Binding the strand edge of a Gloeobacter 2OG-Fe dioxygenase family protein

This site on a 2OG-Fe dioxygenase family protein from Gloeobacter posed a mixed chemical problem: a strand edge offering backbone hydrogen bonds, beside hydrophobic side chains bordered by arginines. All structures and binding outcomes here were computed, and none was measured.

Target: MEQLFTLQRLELDVSQIRAYFASLPADQYTPGGYRTRRFDRFQLSAAGLIKLPHHTFFQSSDYNAKLGGIVRSYQPLEEALANLPSFQELLVTFARLSGLTARAIEIGAHQLEISCSEGHEGYPAPEGVHQDGFQVIGIYVVGIDNLQGGETLLYREKQGRPILRWTLNPGELLVINDRELFHYTSPIRVQQPGRGVRDAFVFTAIGVEEQSERIDSAA

Starting minibinder, 86 residues: MDAKEKLIAAGYLDDDDNIIFLKKNYRDRGEKETLLSLEYEKDGDEDIYRAKVKFSDDDDDDDDEVYILFVLDDDGELISLKFIKE

Here is the predicted structure of the unmutated complex.
Amino acid sequence: MEQLFTLQRLELDVSQIRAYFASLPADQYTPGGYRTRRFDRFQLSAAGLIKLPHHTFFQSSDYNAKLGGIVRSYQPLEEALANLPSFQELLVTFARLSGLTARAIEIGAHQLEISCSEGHEGYPAPEGVHQDGFQVIGIYVVGIDNLQGGETLLYREKQGRPILRWTLNPGELLVINDRELFHYTSPIRVQQPGRGVRDAFVFTAIGVEEQSERIDSAA
Amino acid sequence: MDAKEKLIAAGYLDDDDNIIFLKKNYRDRGEKETLLSLEYEKDGDEDIYRAKVKFSDDDDDDDDEVYILFVLDDDGELISLKFIKE
Repeated sequence: MEQLFTLQRLELDVSQIRAYFASLPADQYTPGGYRTRRFDRFQLSAAGLIKLPHHTFFQSSDYNAKLGGIVRSYQPLEEALANLPSFQELLVTFARLSGLTARAIEIGAHQLEISCSEGHEGYPAPEGVHQDGFQVIGIYVVGIDNLQGGETLLYREKQGRPILRWTLNPGELLVINDRELFHYTSPIRVQQPGRGVRDAFVFTAIGVEEQSERIDSAA
Repeated sequence: MDAKEKLIAAGYLDDDDNIIFLKKNYRDRGEKETLLSLEYEKDGDEDIYRAKVKFSDDDDDDDDEVYILFVLDDDGELISLKFIKE
């Protein structure tokens, strides 16, 4: 894979998808009250897109010193969202833009709302500049209300200068080679007094191989 | 208009061959970008630009060459931006 990243404006109806952000539960693994989330796993192959039965997430401690090495259990996506044609088209589009050529692609879909208020910032990437430990990452912004910040930065080297600095608008998908680039999203704060929110999906992708990579079965 | 003139008019290239969003992305402290080539193709209502760009510190060689694909709509707004490493 020689692709570094792709930024793509999609023609999907974000308002239909955004309706599903109204009732997200708190992220039990992140204190501070600014993050709510749901998570599900999918597999895409020549046979189509299927939702996998387990909604647990594992990340090596090499990539997350605080939460890596444990299995995290999140509430799944609402069934109506998982079956929504525009959402399924988003997953297929992400997989296509990933450039992965494996026979099957496993996609993690994190549905995230980050909030802020006067004097209280929200942190989309509290760990700083990082990689997630997958082959490809996607960031799709669904909605932005009353906020500043939330700028995504991509780096070829963790301590280097960014090659991209971009505040994703609703409807934009950023697809990142997670083996070549590091990424960061800056804190959000309110534009005016009140509540600010950033509604987004974070996708992860990895090719399914027939060999020993299937040892990670903690779910 | 040729490819440079179109990108300048759309606000993605300046008169010194700097790709403007790259200038916005760097604090210029010793890293330079050099436009090596630029090709243009119209595909329906989309304007497609293929740029080859070298990123270097003053005396460094060309390990940091990337291909940049821009796709703009009829209003000059960005539809797609892709960076590719050889």

The binder's fourth strand paired with the target between E2 and R9, while its loops approached target R156, R161 and W166. Below, residues numbered 12 to 86 are the binder's, and all others are the target's. Each design was made from the current lead, initially the starting sequence.

1. L22→K/R29→Q changed two loop residues: L22 grazed target I163, and R29 lay against target R161. Binding was predicted to go up, and this became the current lead. Neither new residue held a steady contact, but the pose shifted, bringing F21 onto target W166, F55 onto I163 and D57 into a salt bridge with R156. Relief of arginine–arginine repulsion may have helped, though neither change was tested alone.

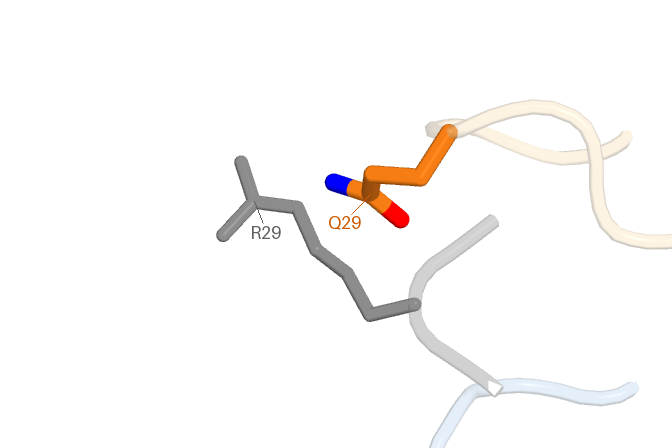
R29→Q, with the old binder laid onto the new pose, the old side chain gray and the new orange; target residues, elsewhere blue, are too distant to appear. Dashes in these pictures mark polar contacts in a single prediction; some don't hold up in repeat predictions, and the text doesn't count them.

2. N25→S/L78→V shortened loop residues that brushed target T167 and rested on W166, respectively. The variant and the current lead were predicted to bind about equally. S25 skimmed target R165 and V78 kept W166, suggesting that a smaller hydrophobic residue sufficed.

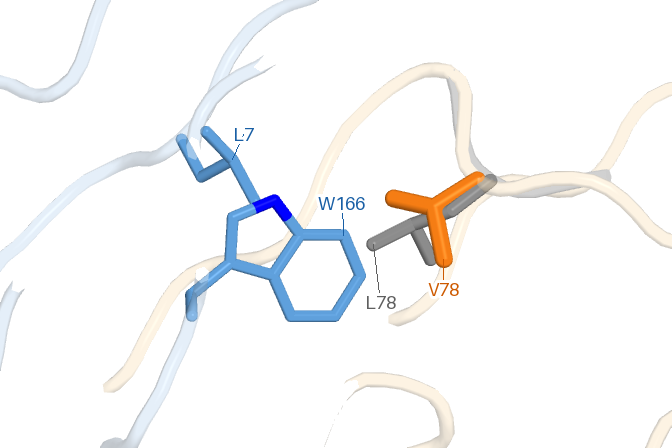
L78→V beside target L7 and W166.

3. F21→L/K23→G/V66→G replaced a loop ring lying on target W166, a loop lysine without a steady partner, and a third-strand valine grazing target L4. The predicted effect was improved binding, and this became the current lead. In a shifted pose, L21 met target L164 and hydrogen-bonded to the R165 backbone, while K22 settled along P162–L164. Smaller side chains may together have let the loop fit this second target segment.

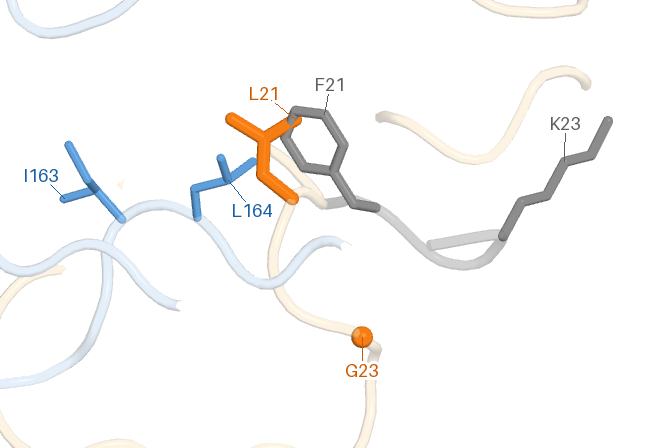
F21→L/K23→G near target I163 and L164, with the old binder laid onto the new pose.

4. E33→Y/L78→V altered a first-strand residue just reaching target I163 and the leucine against L7 and W166. The pair was predicted to be neutral for binding. Y33 leaned on target I163 and D28 paired with R165, but V78 lost L7 and K22 left P162–L164, so gains may have offset losses.

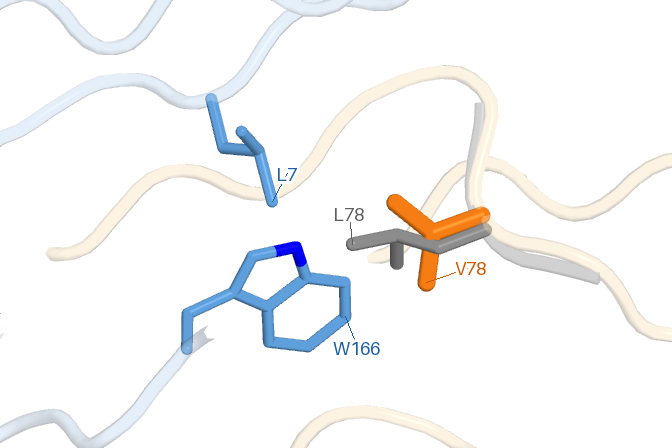
L78→V with target L7 and W166.

5. D28→W/E31→W replaced two loop acids, D28 at the fringe of target R161 and E31 salt-bridged to R156. Predicted binding went down. W28 covered target I163–R165 and W31 reached L4, R156 and I163, but the pose moved and L21 lost its backbone bond. The bulky rings probably displaced the loop.

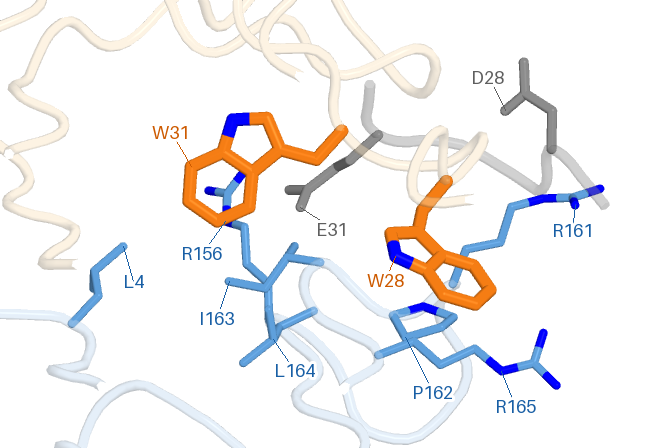
D28→W/E31→W among target L4, R156 and R161–R165.

6. Y26→W/K32→R changed a loop tyrosine resting on target P162 and a first-strand lysine with no lasting contact. Modelled binding matched the current lead's. W26 moved to target R165 and R32 stayed unengaged, apparently trading one peripheral contact for another.

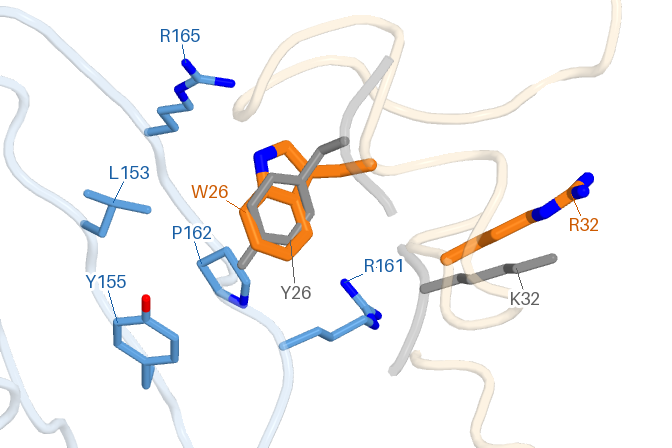
Y26→W/K32→R near target R161, P162 and R165.

7. Y26→W/Q29→L/S80→G altered the tyrosine on target P162, a glutamine brushing R161, and a fourth-strand serine against Q8. The computed effect was a large reduction in binding. W26 met target I163 and L29 met R165, while G80 kept only faint contacts and L21's backbone bond disappeared. Since W26 had been tolerated, glycine loosening the strand or leucine redirecting the loop seemed likelier causes.

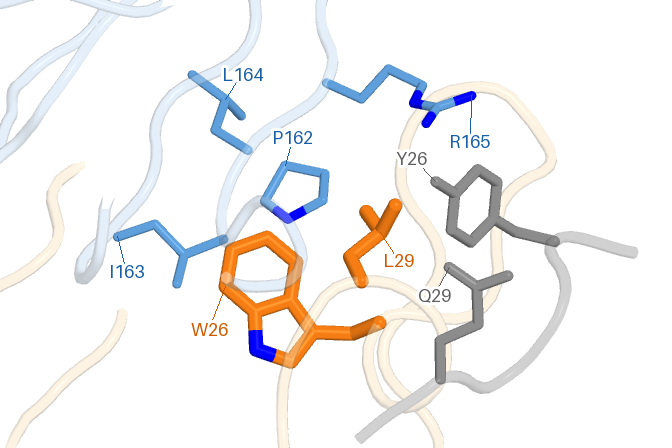
Y26→W/Q29→L by target P162–R165, with the old binder laid onto the new pose.

8. G30→N/S80→N replaced a loop glycine skimming target R161 and the serine on Q8. The changes were predicted to be neutral. N30 lay against target R161, and N80 hydrogen-bonded to T6, Q8 and the L7 backbone. Such bonds may only have repaid the cost of displacing water.

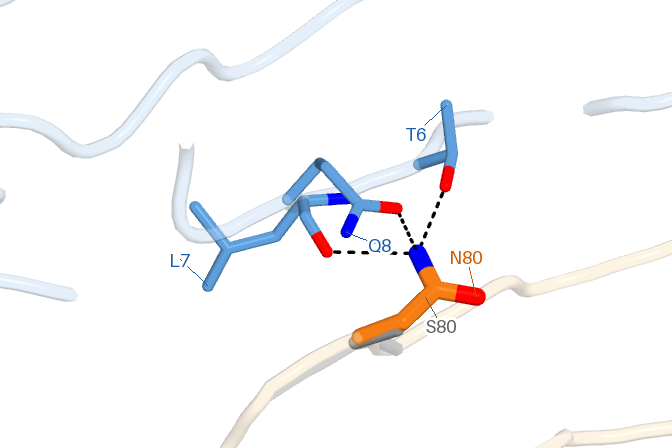
S80→N across from target T6, L7 and Q8.

9. S80→D/F83→I changed the serine on target Q8 and a fourth-strand phenylalanine that gripped L4 and F5 through backbone and side chain. Predicted binding fell steeply. D80 hydrogen-bonded to target T6 and Q8, and I83 kept the ring's partners, though K22 and L78 lost some packing. The contacts did not explain so large a fall; either the new charge or the missing ring could have been responsible.

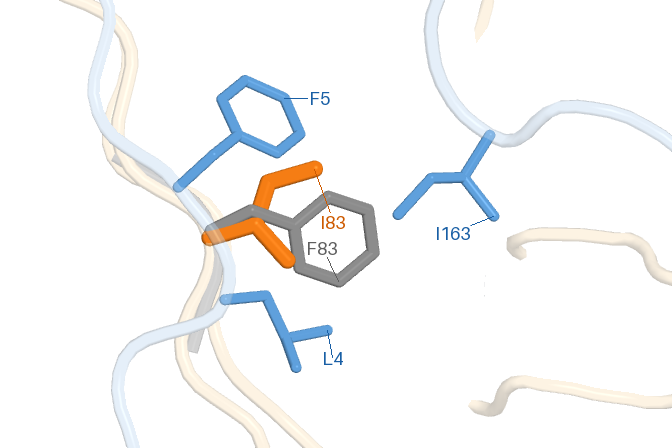
F83→I beside target L4, F5 and I163.

10. Y67→L/I79→Y/I84→F changed three strand residues: Y67 and I84 touched target M1, and I79 paired with the R9 backbone. The variant was predicted to bind much like the current lead. Y79 added packing against target R9, and F84 spread over M1–Q3. Extra coverage at the ends of the pairing seemed to matter little.

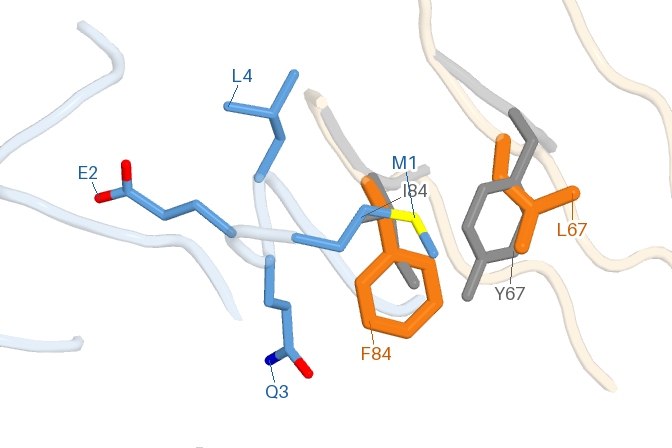
Y67→L/I84→F around target M1–L4.

11. F55→L/D64→R/L78→M replaced two strand residues at target R156, one packed and one salt-bridged, and the leucine on L7 and W166. This did essentially nothing to predicted binding. L55 kept its contact, R64 disengaged, and M78 additionally reached target E172. The D64 bridge appeared dispensable, although one gained between K85 and target E180 may have compensated.

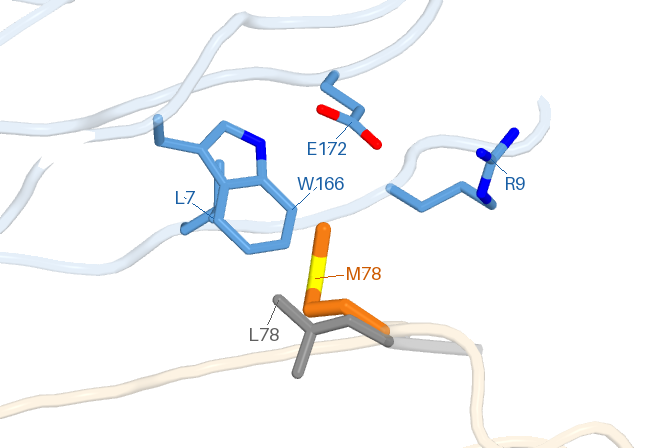
L78→M among target L7, R9, W166 and E172.

12. D28→E/L81→Y lengthened the acid near target R161 and replaced a fourth-strand leucine that sat on F5 and paired with the L7 backbone. The combination was predicted to be detrimental. E28 found no steady partner and Y81 kept both contacts, but L21 lost its backbone bond and K22 left target P162 and I163. The larger, more polar tyrosine may have disturbed the loop's seating.

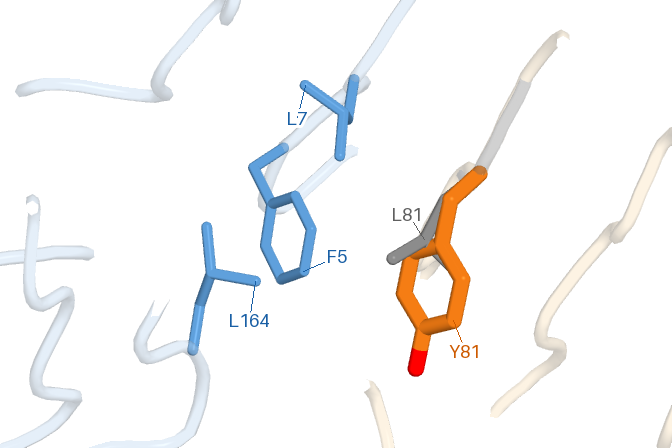
L81→Y beside target F5, L7 and L164.

13. E31→Y/D64→S/L81→I replaced both acids bridging to target R156 and the leucine on F5. Predicted binding stayed flat. Y31 lay against target R161 and I163, S64 scarcely reached R156, and I81 contacted F5 and L7. Either the salt bridges contributed little or the new packing made up for them.

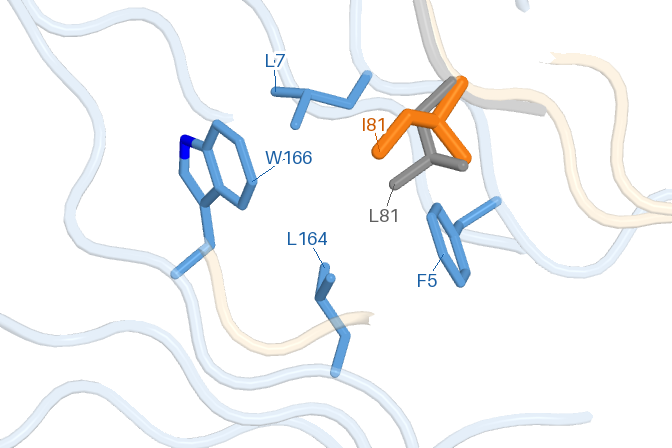
L81→I among target F5, L7, L164 and W166.

14. L21→M/K22→N/Y67→H changed the loop pair lying along target P162–R165 and the tyrosine on M1. Variant and current lead bound about equally in the prediction. M21 turned to target F5, H67 nearly left M1, and N22 and G23 hydrogen-bonded to the R165 backbone. The loop had apparently found an equivalent attachment.

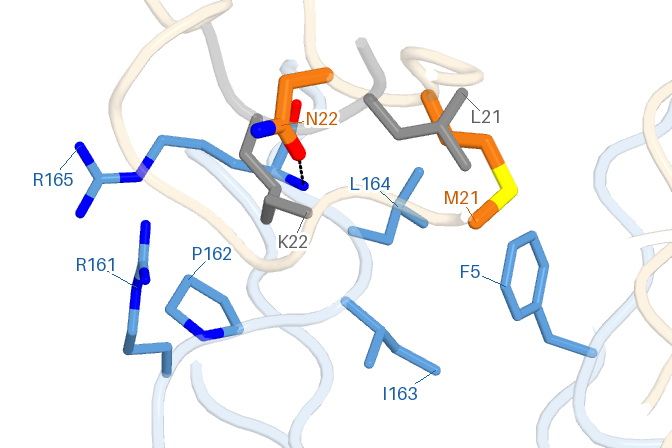
L21→M/K22→N near target F5 and R161–R165.

15. L21→E/S80→P replaced the leucine that met target L164 and R165, and the serine on Q8. Predicted binding was sharply reduced. The binder could not be placed reliably, leaving no contacts to interpret. Plausibly, glutamate put charge against a hydrophobic patch, proline distorted the pairing strand, or both.

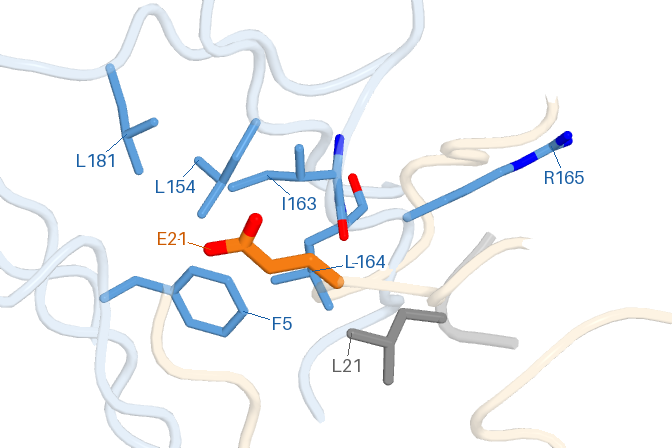
L21→E near target F5 and I163–R165, with the variant laid onto the earlier pose.

16. Q29→E/K82→V altered the glutamine grazing target R161 and a fourth-strand lysine lying on T6. The pair was predicted to be neutral. E29 formed no lasting salt bridge, and V82 only brushed target Q3, F5 and T6, suggesting that neither original side chain was essential.

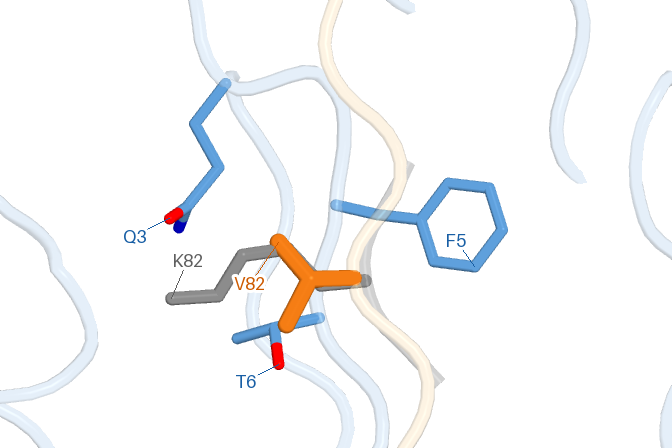
K82→V opposite target Q3, F5 and T6.

17. G30→E/L81→I changed the glycine near target R161 and the leucine on F5. Computed binding held level. E30 rested on target R161 and I81 touched F5, L7 and W166, while E31 lost its bridge to R156. Isoleucine again seemed an adequate substitute on this hydrophobic surface.

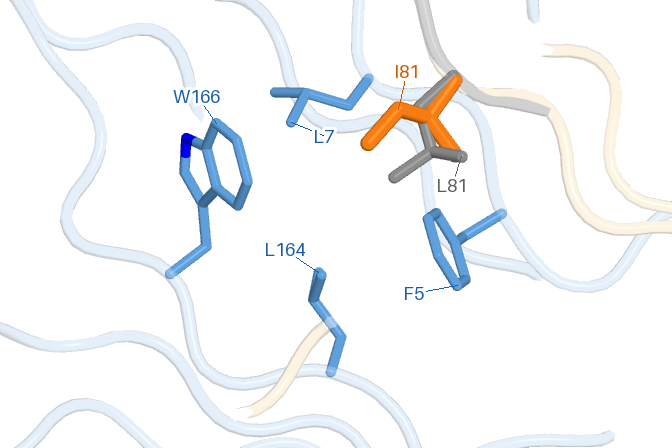
L81→I with target F5, L7, L164 and W166.

18. Y12→H/K22→P/L81→V replaced a loop tyrosine on target W166, the lysine along P162–R165, and the leucine on F5. The variant was predicted to bind about as well as the current lead. H12 disengaged and L21 lost its backbone bond, but P22 covered target L7 and W166, and V81 stayed paired with L7. Proline may have compensated by occupying the surface that L78 vacated.

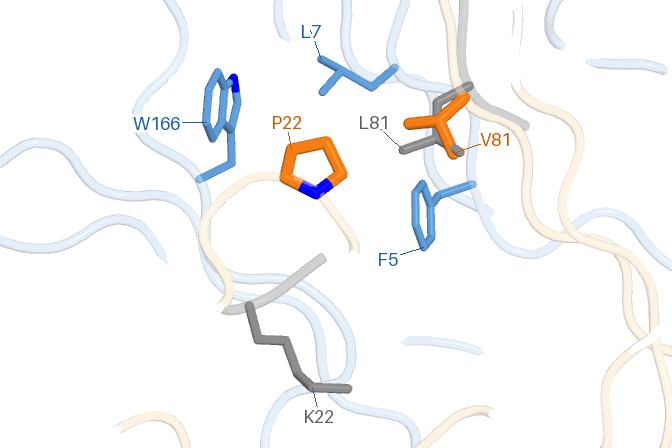
K22→P/L81→V by target F5, L7 and W166, with the old binder laid onto the new pose.

The best overall was design 3, carrying F21→L/L22→K/K23→G/R29→Q/V66→G. It was predicted to bind far better than the start, with a confidently modelled interface.

Final sequence: MDAKEKLIAAGYLDDDDNIILKGKNYRDQGEKETLLSLEYEKDGDEDIYRAKVKFSDDDDDDDDEGYILFVLDDDGELISLKFIKE

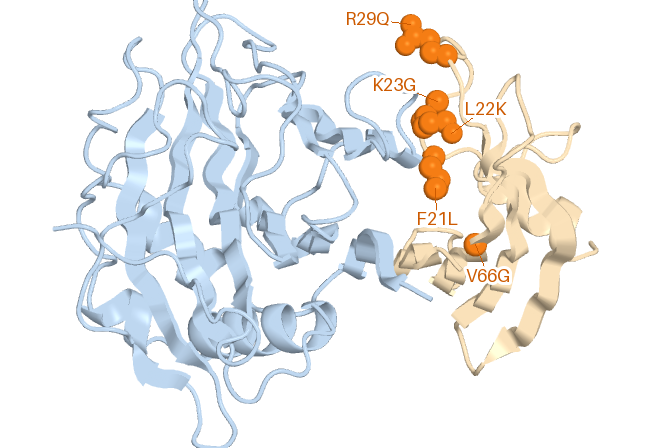
The final complex, with the target pale blue, the binder pale orange and side chains that differ from the start as orange spheres.

The predictions favored a binder strand, residues 79–85, paired with target E2–R9, together with a loop attached along target P162–R165. Position 81 suited an aliphatic residue (leucine, isoleucine or valine), 80 a small neutral polar one (serine or asparagine), and 78 leucine, valine or methionine against target W166. Phenylalanine remained the safer choice at 83, over target L4 and F5. The loop did best with leucine or methionine at 21, glycine at 23, and glutamine or glutamate at 29, near target R161, while 22 tolerated variety.

Added peripheral contacts brought no predicted gain, and the salt bridges to target R156 were replaceable. The predictions argued against glycine, aspartate or proline at 80, tyrosine at 81, isoleucine at 83, glutamate at 21, arginine or leucine at 29, and paired tryptophans at 28 and 31, although each warning came from changes made in combination.